# Designing a minibinder for a Bdellovibrio protein

The target is a pyridoxamine 5'-phosphate oxidase family protein from an unclassified Bdellovibrio, possibly a single domain of it.

Target sequence: MKPHHGQIGAMNETEALKLMEENRFAHLACHNRDDIYLVPISYICTDGFIYSHSESGRKIDIMRKNPHVCVQVEKIEDYSHWKSVIAWGDFEELHGYEANEAMRLLLKKVSEESGAPRLSSLGLDMAAQLESAIIYRIKIKKVTGRFESSNPTSVNL

Starting binder: HRDRDGDRDRERDREMKAKLLVIIEFLIDNLAKESGDYAKFGRLKRKAQNGGLSLDELREYLHLLLREMRAQGAPDDIYRKAMRFVRRVSRN

This is the structural model for those sequences.
């Protein structure tokens, strides 16, 4: 019998970063002492940074006290076909020019995903959120990835 | 004569203006370019880039964007969202 056998492997850094760059939603984990916090974020990953925005609150308060965080992204098709990437890095709150450039990245992505040549509801929602948002980035220091996929032609019992 | 609170207020105002300008530029870039009012937005954009717009002028700019959206026939839900946004930033 040769039932379905997943093969679990490691992604190299280039493959892991590519998955980060292709996705827009992740989970961010931060902590300060006993205060552990895990929440979803939307983001843009480019040039070794993860850019995002947030309202004020617990996530931001924690990261201001301890900037060491990790971000997990996954692509799951089924139990035997999935990818998972974890990036570790340092939170940095952006101001001035750097915040403005990050805002442009975030707004550009929304425009591209809407596909419309005209202003969209999603673009207006993003603009409104960014007007009062905390703009931040995470400098990626380490990235790892794992995957499972089928490989029936390579299986030897 | 030195006023640390006035210095922080001026810096906060400059940062707010720069942020609003990024958002305004985004809104303009997503409007149809054939509009009769588009050239006026180009002149205002250049003035802002040269550092000449007050907060009141930026608020007027936002109202011009609302008029342009109406002139271009924006759907009612899009127009209402834009109107809420402009009202909110105009209070600041």
């Amino acid at each position: 019998m040769k039932p379905h056998h997943g093969q679990i492997g490691a992604m190299n850094e280039t493959e892991a970063l590519k998955l980060m760059e292709e996705n827009r939603f992740a989970h961010l984990a931060c902590h300060n002492r006993d205060d552990i916090y895990l929440v979803p974020i939307s983001y843009i990953c480019t040039d070794g940074f993860i850019y995002s925005h947030s309202e004020s609150g617990r996530k931001i308060d924690i990261m201001r006290k301890n900037p060491h965080v990790c971000v997990q992204v996954e692509k799951i098709e089924d139990y035997s076909h999935w990818k998972s990437v974890i990036a570790w890095g340092d939170f940095e709150e952006l101001h001035g020019y750097e915040a403005n450039e990050a805002m442009r990245l975030l707004l550009k992505k929304v425009s591209e995903e809407s596909g419309a040549p005209r202003l969209s509801s999603l673009g207006l929602d993003m603009a409104a959120q960014l007007e009062s948002a905390i703009i931040y980035r995470i400098k990626i220091k380490k990235v790892t990835g794992r995957f499972e996929s089928s490989n029936p032609t390579s299986v030897n019992l | 004569h030195r006023d640390r609170d006035g210095d922080r207020d001026r810096e906060r105002d400059r940062e707010m203006k720069a942020k609003l300008l990024v958002i305004i530029e985004f809104l303009i870039d997503n409007l149809a370019k054939e509009s009769g009012d588009y050239a006026k937005f180009g002149r205002l954009k250049r003035k802002a880039q040269n550092g000449g717009l007050s907060l009141d002028e930026l608020r007027e700019y936002l109202h011009l964007l609302l008029r342009e959206m109406r002139a271009q026939g924006a759907p009612d839900d899009i127009y209402r969202k834009a109107m809420r946004f402009v009202r909110r930033v105009s209070r600041n």

Nothing here was measured: all structures and effects on binding are a model's predictions.

## K19→R, Y61→A, Q72→G

Problem: How does the starting binder respond to K19→R, Y61→A and Q72→G?

Solution: Computed binding goes up. On helix 1, R19 keeps lysine's packing against target M103 and E131 and adds hydrogen bonds to the target backbone at L130, E131 and A133. Arginine's multiple donors plausibly suit these carbonyls. Position 61 makes no lasting contact, and 72 only grazed target R118, but credit cannot be divided. This mutant becomes the working design.

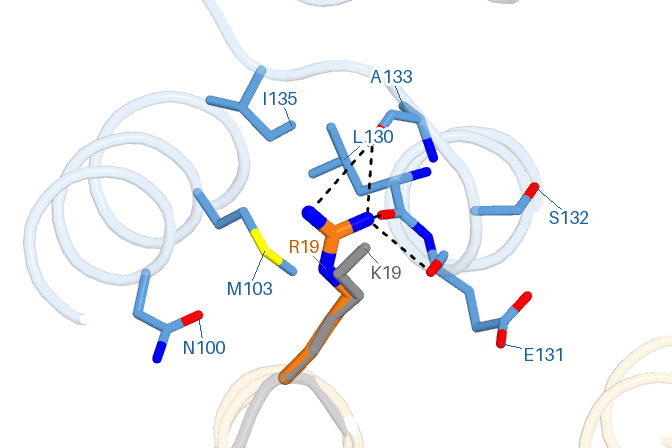
K19→R near target M103, L130, E131 and A133, with the old side chain gray, the new orange and target residues blue. Dashes in these pictures mark polar contacts in a single prediction; the text counts only contacts that most of the models share.

## F26→L

Problem: What follows from F26→L in helix 1?

Solution: The mutant ranks far lower and is discarded. F26 lay against target L107, L119 and G123; with leucine, no reliable complex is predicted. Hydrophobicity alone seems insufficient for this patch.

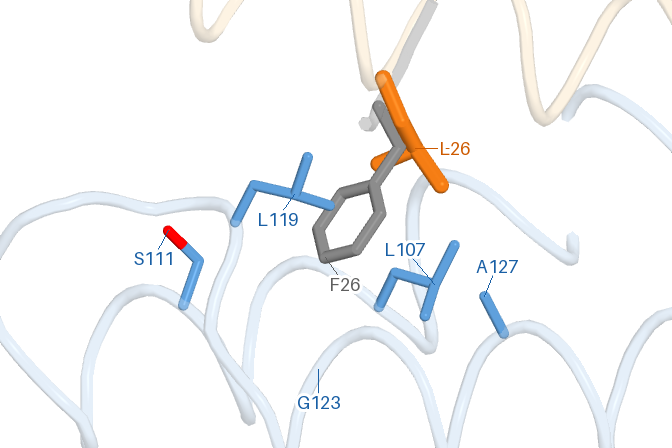
F26→L beside target L107, L119 and G123.

## A48→I, G73→R, F85→M

Problem: What do A48→I, G73→R and F85→M do together?

Solution: The predicted effect is positive, and all three enter the working design. Positions 48 and 73 stay off the target. On helix 4, M85 keeps phenylalanine's contact with target A128 but loses E131. Binder E34, I78 and K81 gain packing along target L119–S121, while two salt bridges disappear. No single cause stands out.

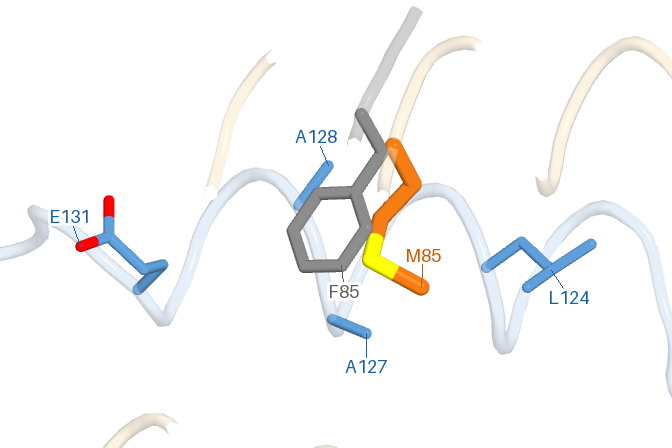
F85→M near target A128 and E131.

## R19→K, L21→Q, G72→Q

Problem: How does the design fare with R19→K, L21→Q and G72→Q?

Solution: Computed binding goes down, so the working design stays. Lysine retains target M103 and the backbone bond to E131, but loses those to L130 and A133. That is a plausible cause, though Q21 and Q72, both off the interface, could affect the fold.

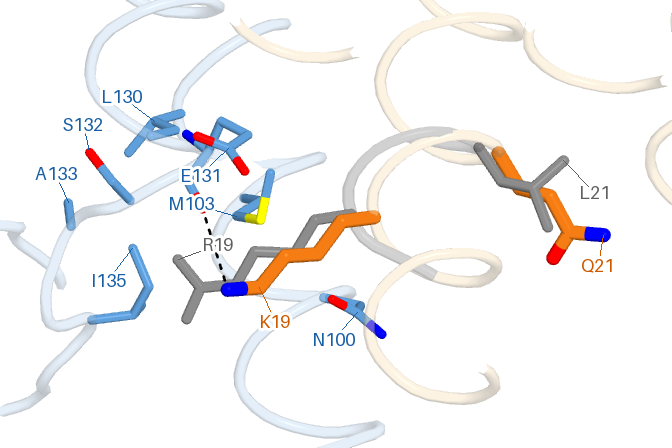
R19→K and L21→Q, with target M103 and L130–A133.

## R80→E

Problem: Does R80→E, a charge reversal on helix 4, matter?

Solution: It is predicted to be tolerated, ranking about level, and is not kept. Neither side chain holds a target contact, which probably explains the indifference.

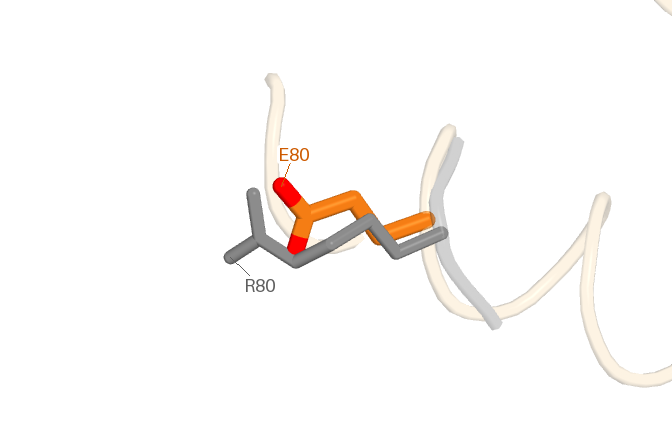
R80→E, with no target residue close enough to draw.

## E25→A

Problem: What is the effect of E25→A in helix 1?

Solution: The mutant ranks lower and is dropped. Alanine cannot form glutamate's salt bridge to target R104, and binder E34 also leaves target L119. Lost charge or lost length could be responsible.

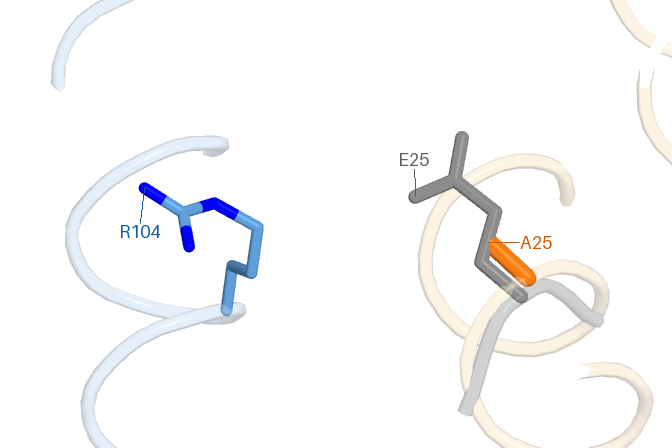
E25→A opposite target R104.

## K81→L

Problem: How does K81→L on helix 4 fare?

Solution: It is predicted to be severely damaging and is rejected. K81 hydrogen-bonded to target S121, lay along L124 and formed a salt bridge with D125. Leucine touches only A128, and binder E34 and M69 lose target L119. Lysine's charged tip apparently helps hold this arrangement.

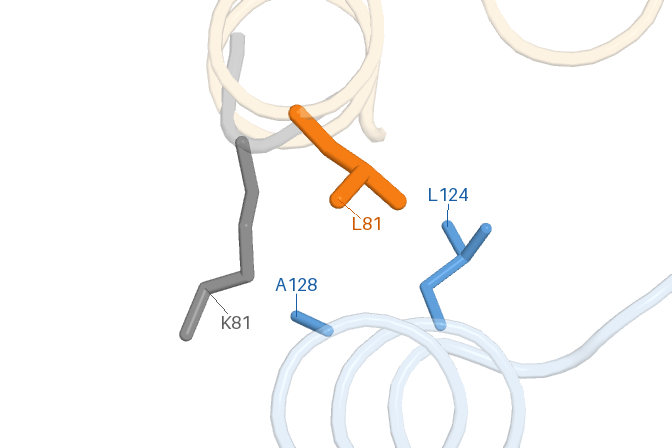
K81→L near target L124 and A128, with the old binder laid onto the new pose.

## R19→W, E34→Q, R88→W

Problem: What results from R19→W, E34→Q and R88→W?

Solution: Computed binding drops sharply, and none is kept. Previously, R19 bonded to the target backbone, E34 engaged target R118 and L119, and R88 touched target A128. The mutant cannot be placed reliably. Tryptophan's bulk may interfere, but blame cannot be assigned.

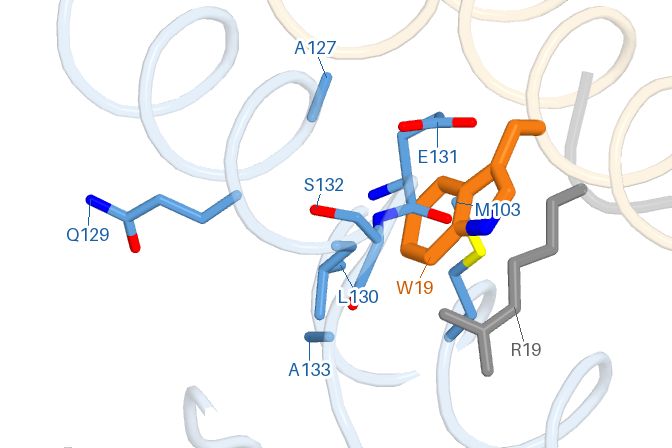
R19→W near target M103 and L130–A133, with the mutant laid onto the earlier design's pose.

## A18→S, R19→K, K81→I

Problem: Where do A18→S, R19→K and K81→I leave the design?

Solution: It ranks far lower, so the working design stands. S18 gains a hydrogen bond to target N100, but K19 keeps only the A133 backbone bond. Like leucine, I81 trades target S121, L124 and D125 for A128, making it a likely contributor.

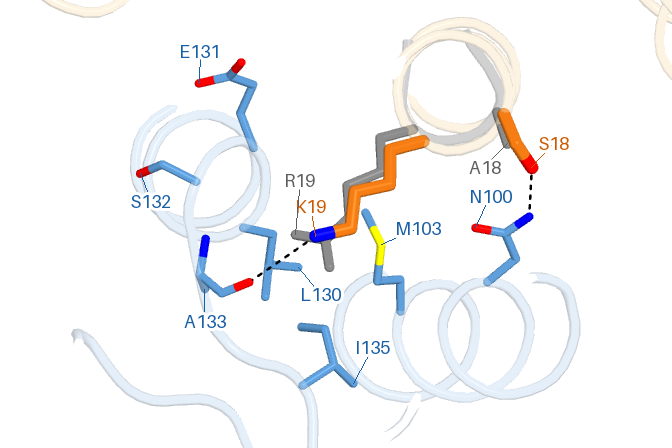
R19→K and A18→S near target N100, M103 and A133.

## A74→S

Problem: What does A74→S, in a binder loop, change?

Solution: The predicted effect is strongly positive, giving a new working design. Neither residue holds a target contact, so the effect is presumably indirect, perhaps through loop shape. Binder L20, I23 and F26 gain packing on target E131, L130 and S111, respectively, while E34 leaves target L119. In this complex, binder helix 3 meets target L124–E131 in place of helix 4.

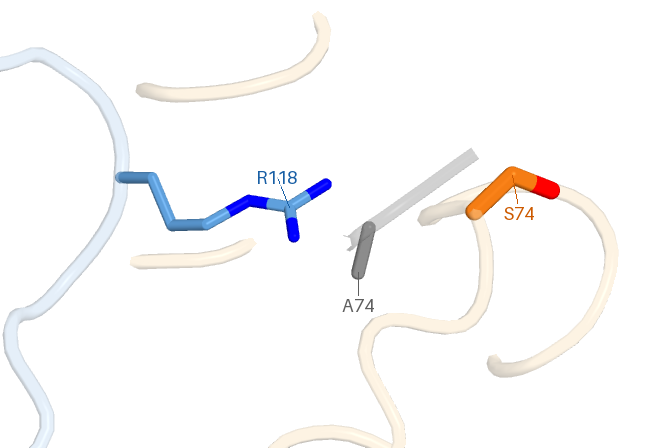
A74→S with target R118.

## R19→K, N30→Q, L62→R

Problem: How do R19→K, N30→Q and L62→R compare with the working design?

Solution: The mutant is inferior by the score and is set aside. K19 exchanges backbone bonds to target L130 and A133 for one to E131. Q30 still touches target L119. On helix 3, R62 adds a salt bridge to target E131 and a backbone bond to A128, but binder H63 loses E131. The new bridge may merely displace an existing partner.

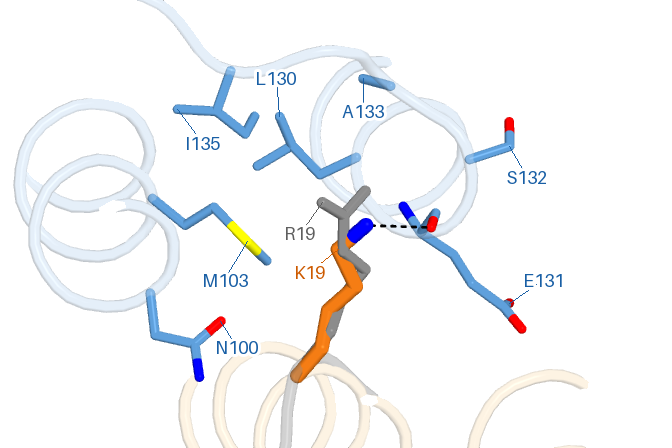
R19→K near target L130, E131 and A133.

## E25→M

Problem: What happens with E25→M?

Solution: Computed binding is essentially unchanged, and E25 stays. The salt bridge to target R104 vanishes without replacement, so it appears dispensable here. Alanine's penalty may reflect its shortness, although it was tried in an earlier design.

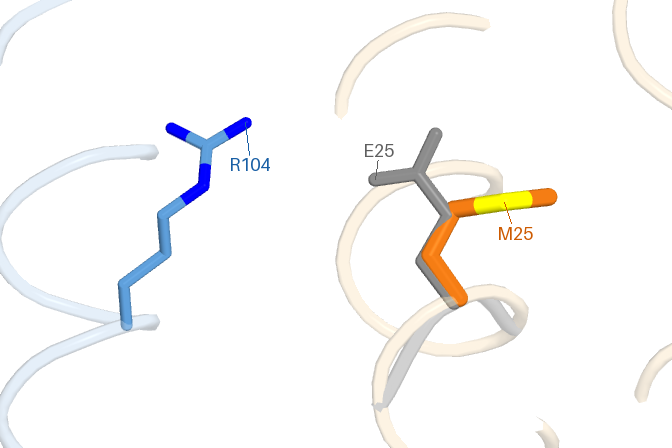
E25→M opposite target R104.

## L20→T, F26→D, L66→F

Problem: What comes of L20→T, F26→D and L66→F?

Solution: Computed binding goes down, and these substitutions are dropped. T20 loses target E131. D26 keeps target L107 but loses S111, L119 and A127; a short, charged side chain probably suits this largely nonpolar patch poorly. F66 extends its packing from target A128 to L124 and A127, but its own effect is not isolated.

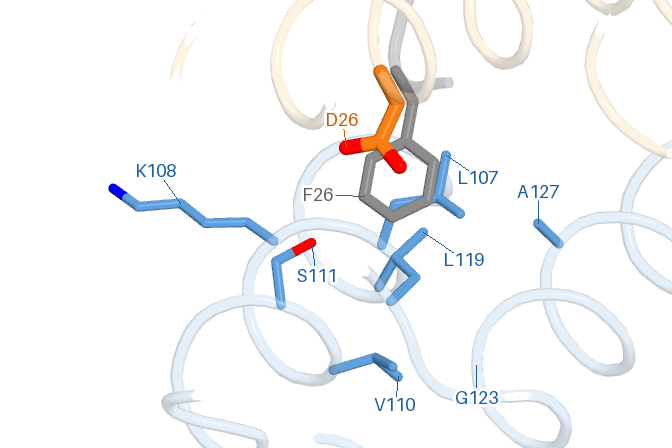
F26→D among target L107, S111, L119 and A127.

## R19→Y, V22→L, E34→Q

Problem: How does helix 1 take R19→Y, V22→L and E34→Q?

Solution: The predicted effect is negative, and the working design remains. Y19 adds packing on target E131 and I135 but loses the A133 backbone bond. L22 touches target N100, M103 and R104, as valine did. Q34 cannot form the salt bridge to target R118, and binder E25 and R59 lose their bridges too. Extra packing seems not to repay these polar losses.

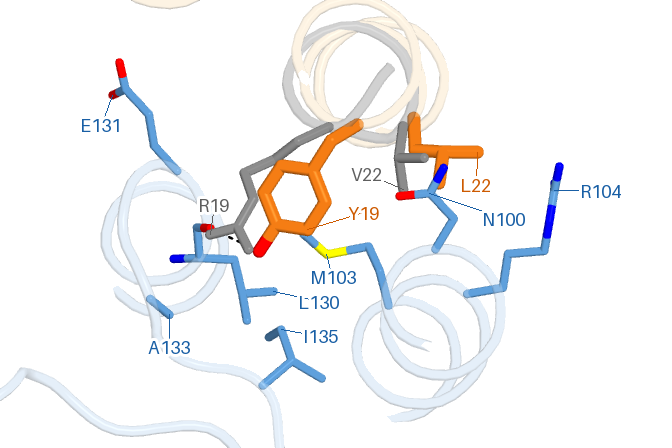
R19→Y and V22→L near target M103, R104, A133 and I135.

## L27→A, E34→P, R70→Y

Problem: What is predicted for L27→A, E34→P and R70→Y?

Solution: This mutant ranks lower and is not adopted. A27 gives up faint contacts with target L119, L124 and A127. P34 trades the bridge to target R118 for packing on P117, and may distort helix 1. On helix 3, Y70 still lies against target L124 but replaces the D125 salt bridge with hydrogen bonds. Any of these could contribute.

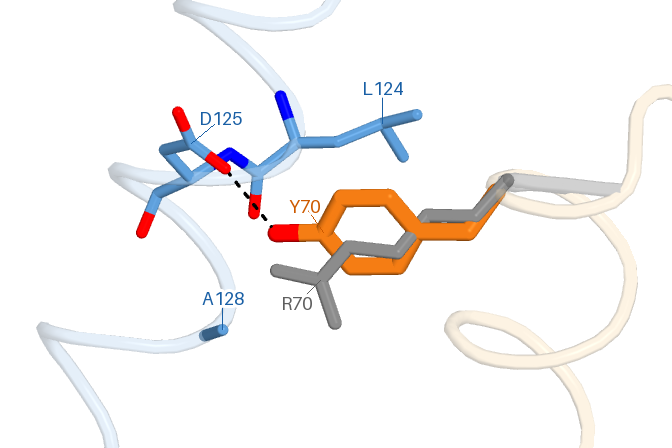
R70→Y beside target L124, D125 and A128.

## What this target wants

The best design is the A74→S mutant, which also carries K19→R, A48→I, Y61→A, Q72→G, G73→R and F85→M. Its predicted binding is far above the start's.

Final binder: HRDRDGDRDRERDREMKARLLVIIEFLIDNLAKESGDYAKFGRLKRKIQNGGLSLDELREALHLLLREMRAGRSPDDIYRKAMRMVRRVSRN

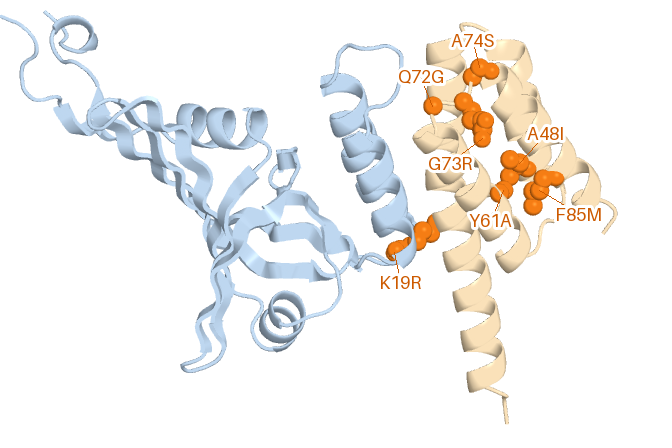
The final complex, with the target pale blue, the binder pale orange and side chains differing from the start as orange spheres.

On helix 1, the predictions favor F26 against target L107, L119 and A127, with nonpolar V22 and I23 over target M103. They favor R19 for bonding to the target backbone and E34 opposite target R118, though both were changed only in combinations. Position 25 accepts glutamate or methionine.

On helix 3, the favored design covers target L124 and A128 with hydrophobic L66 and M69, meets target E131 with R59 and H63, and pairs R70 with target D125. Serine is preferred at loop position 74.

The predictions disfavor shrinking F26, alanine at 25, and replacing R19 or E34. They also disfavor nonpolar replacements for K81, at least while helix 4 faces the target.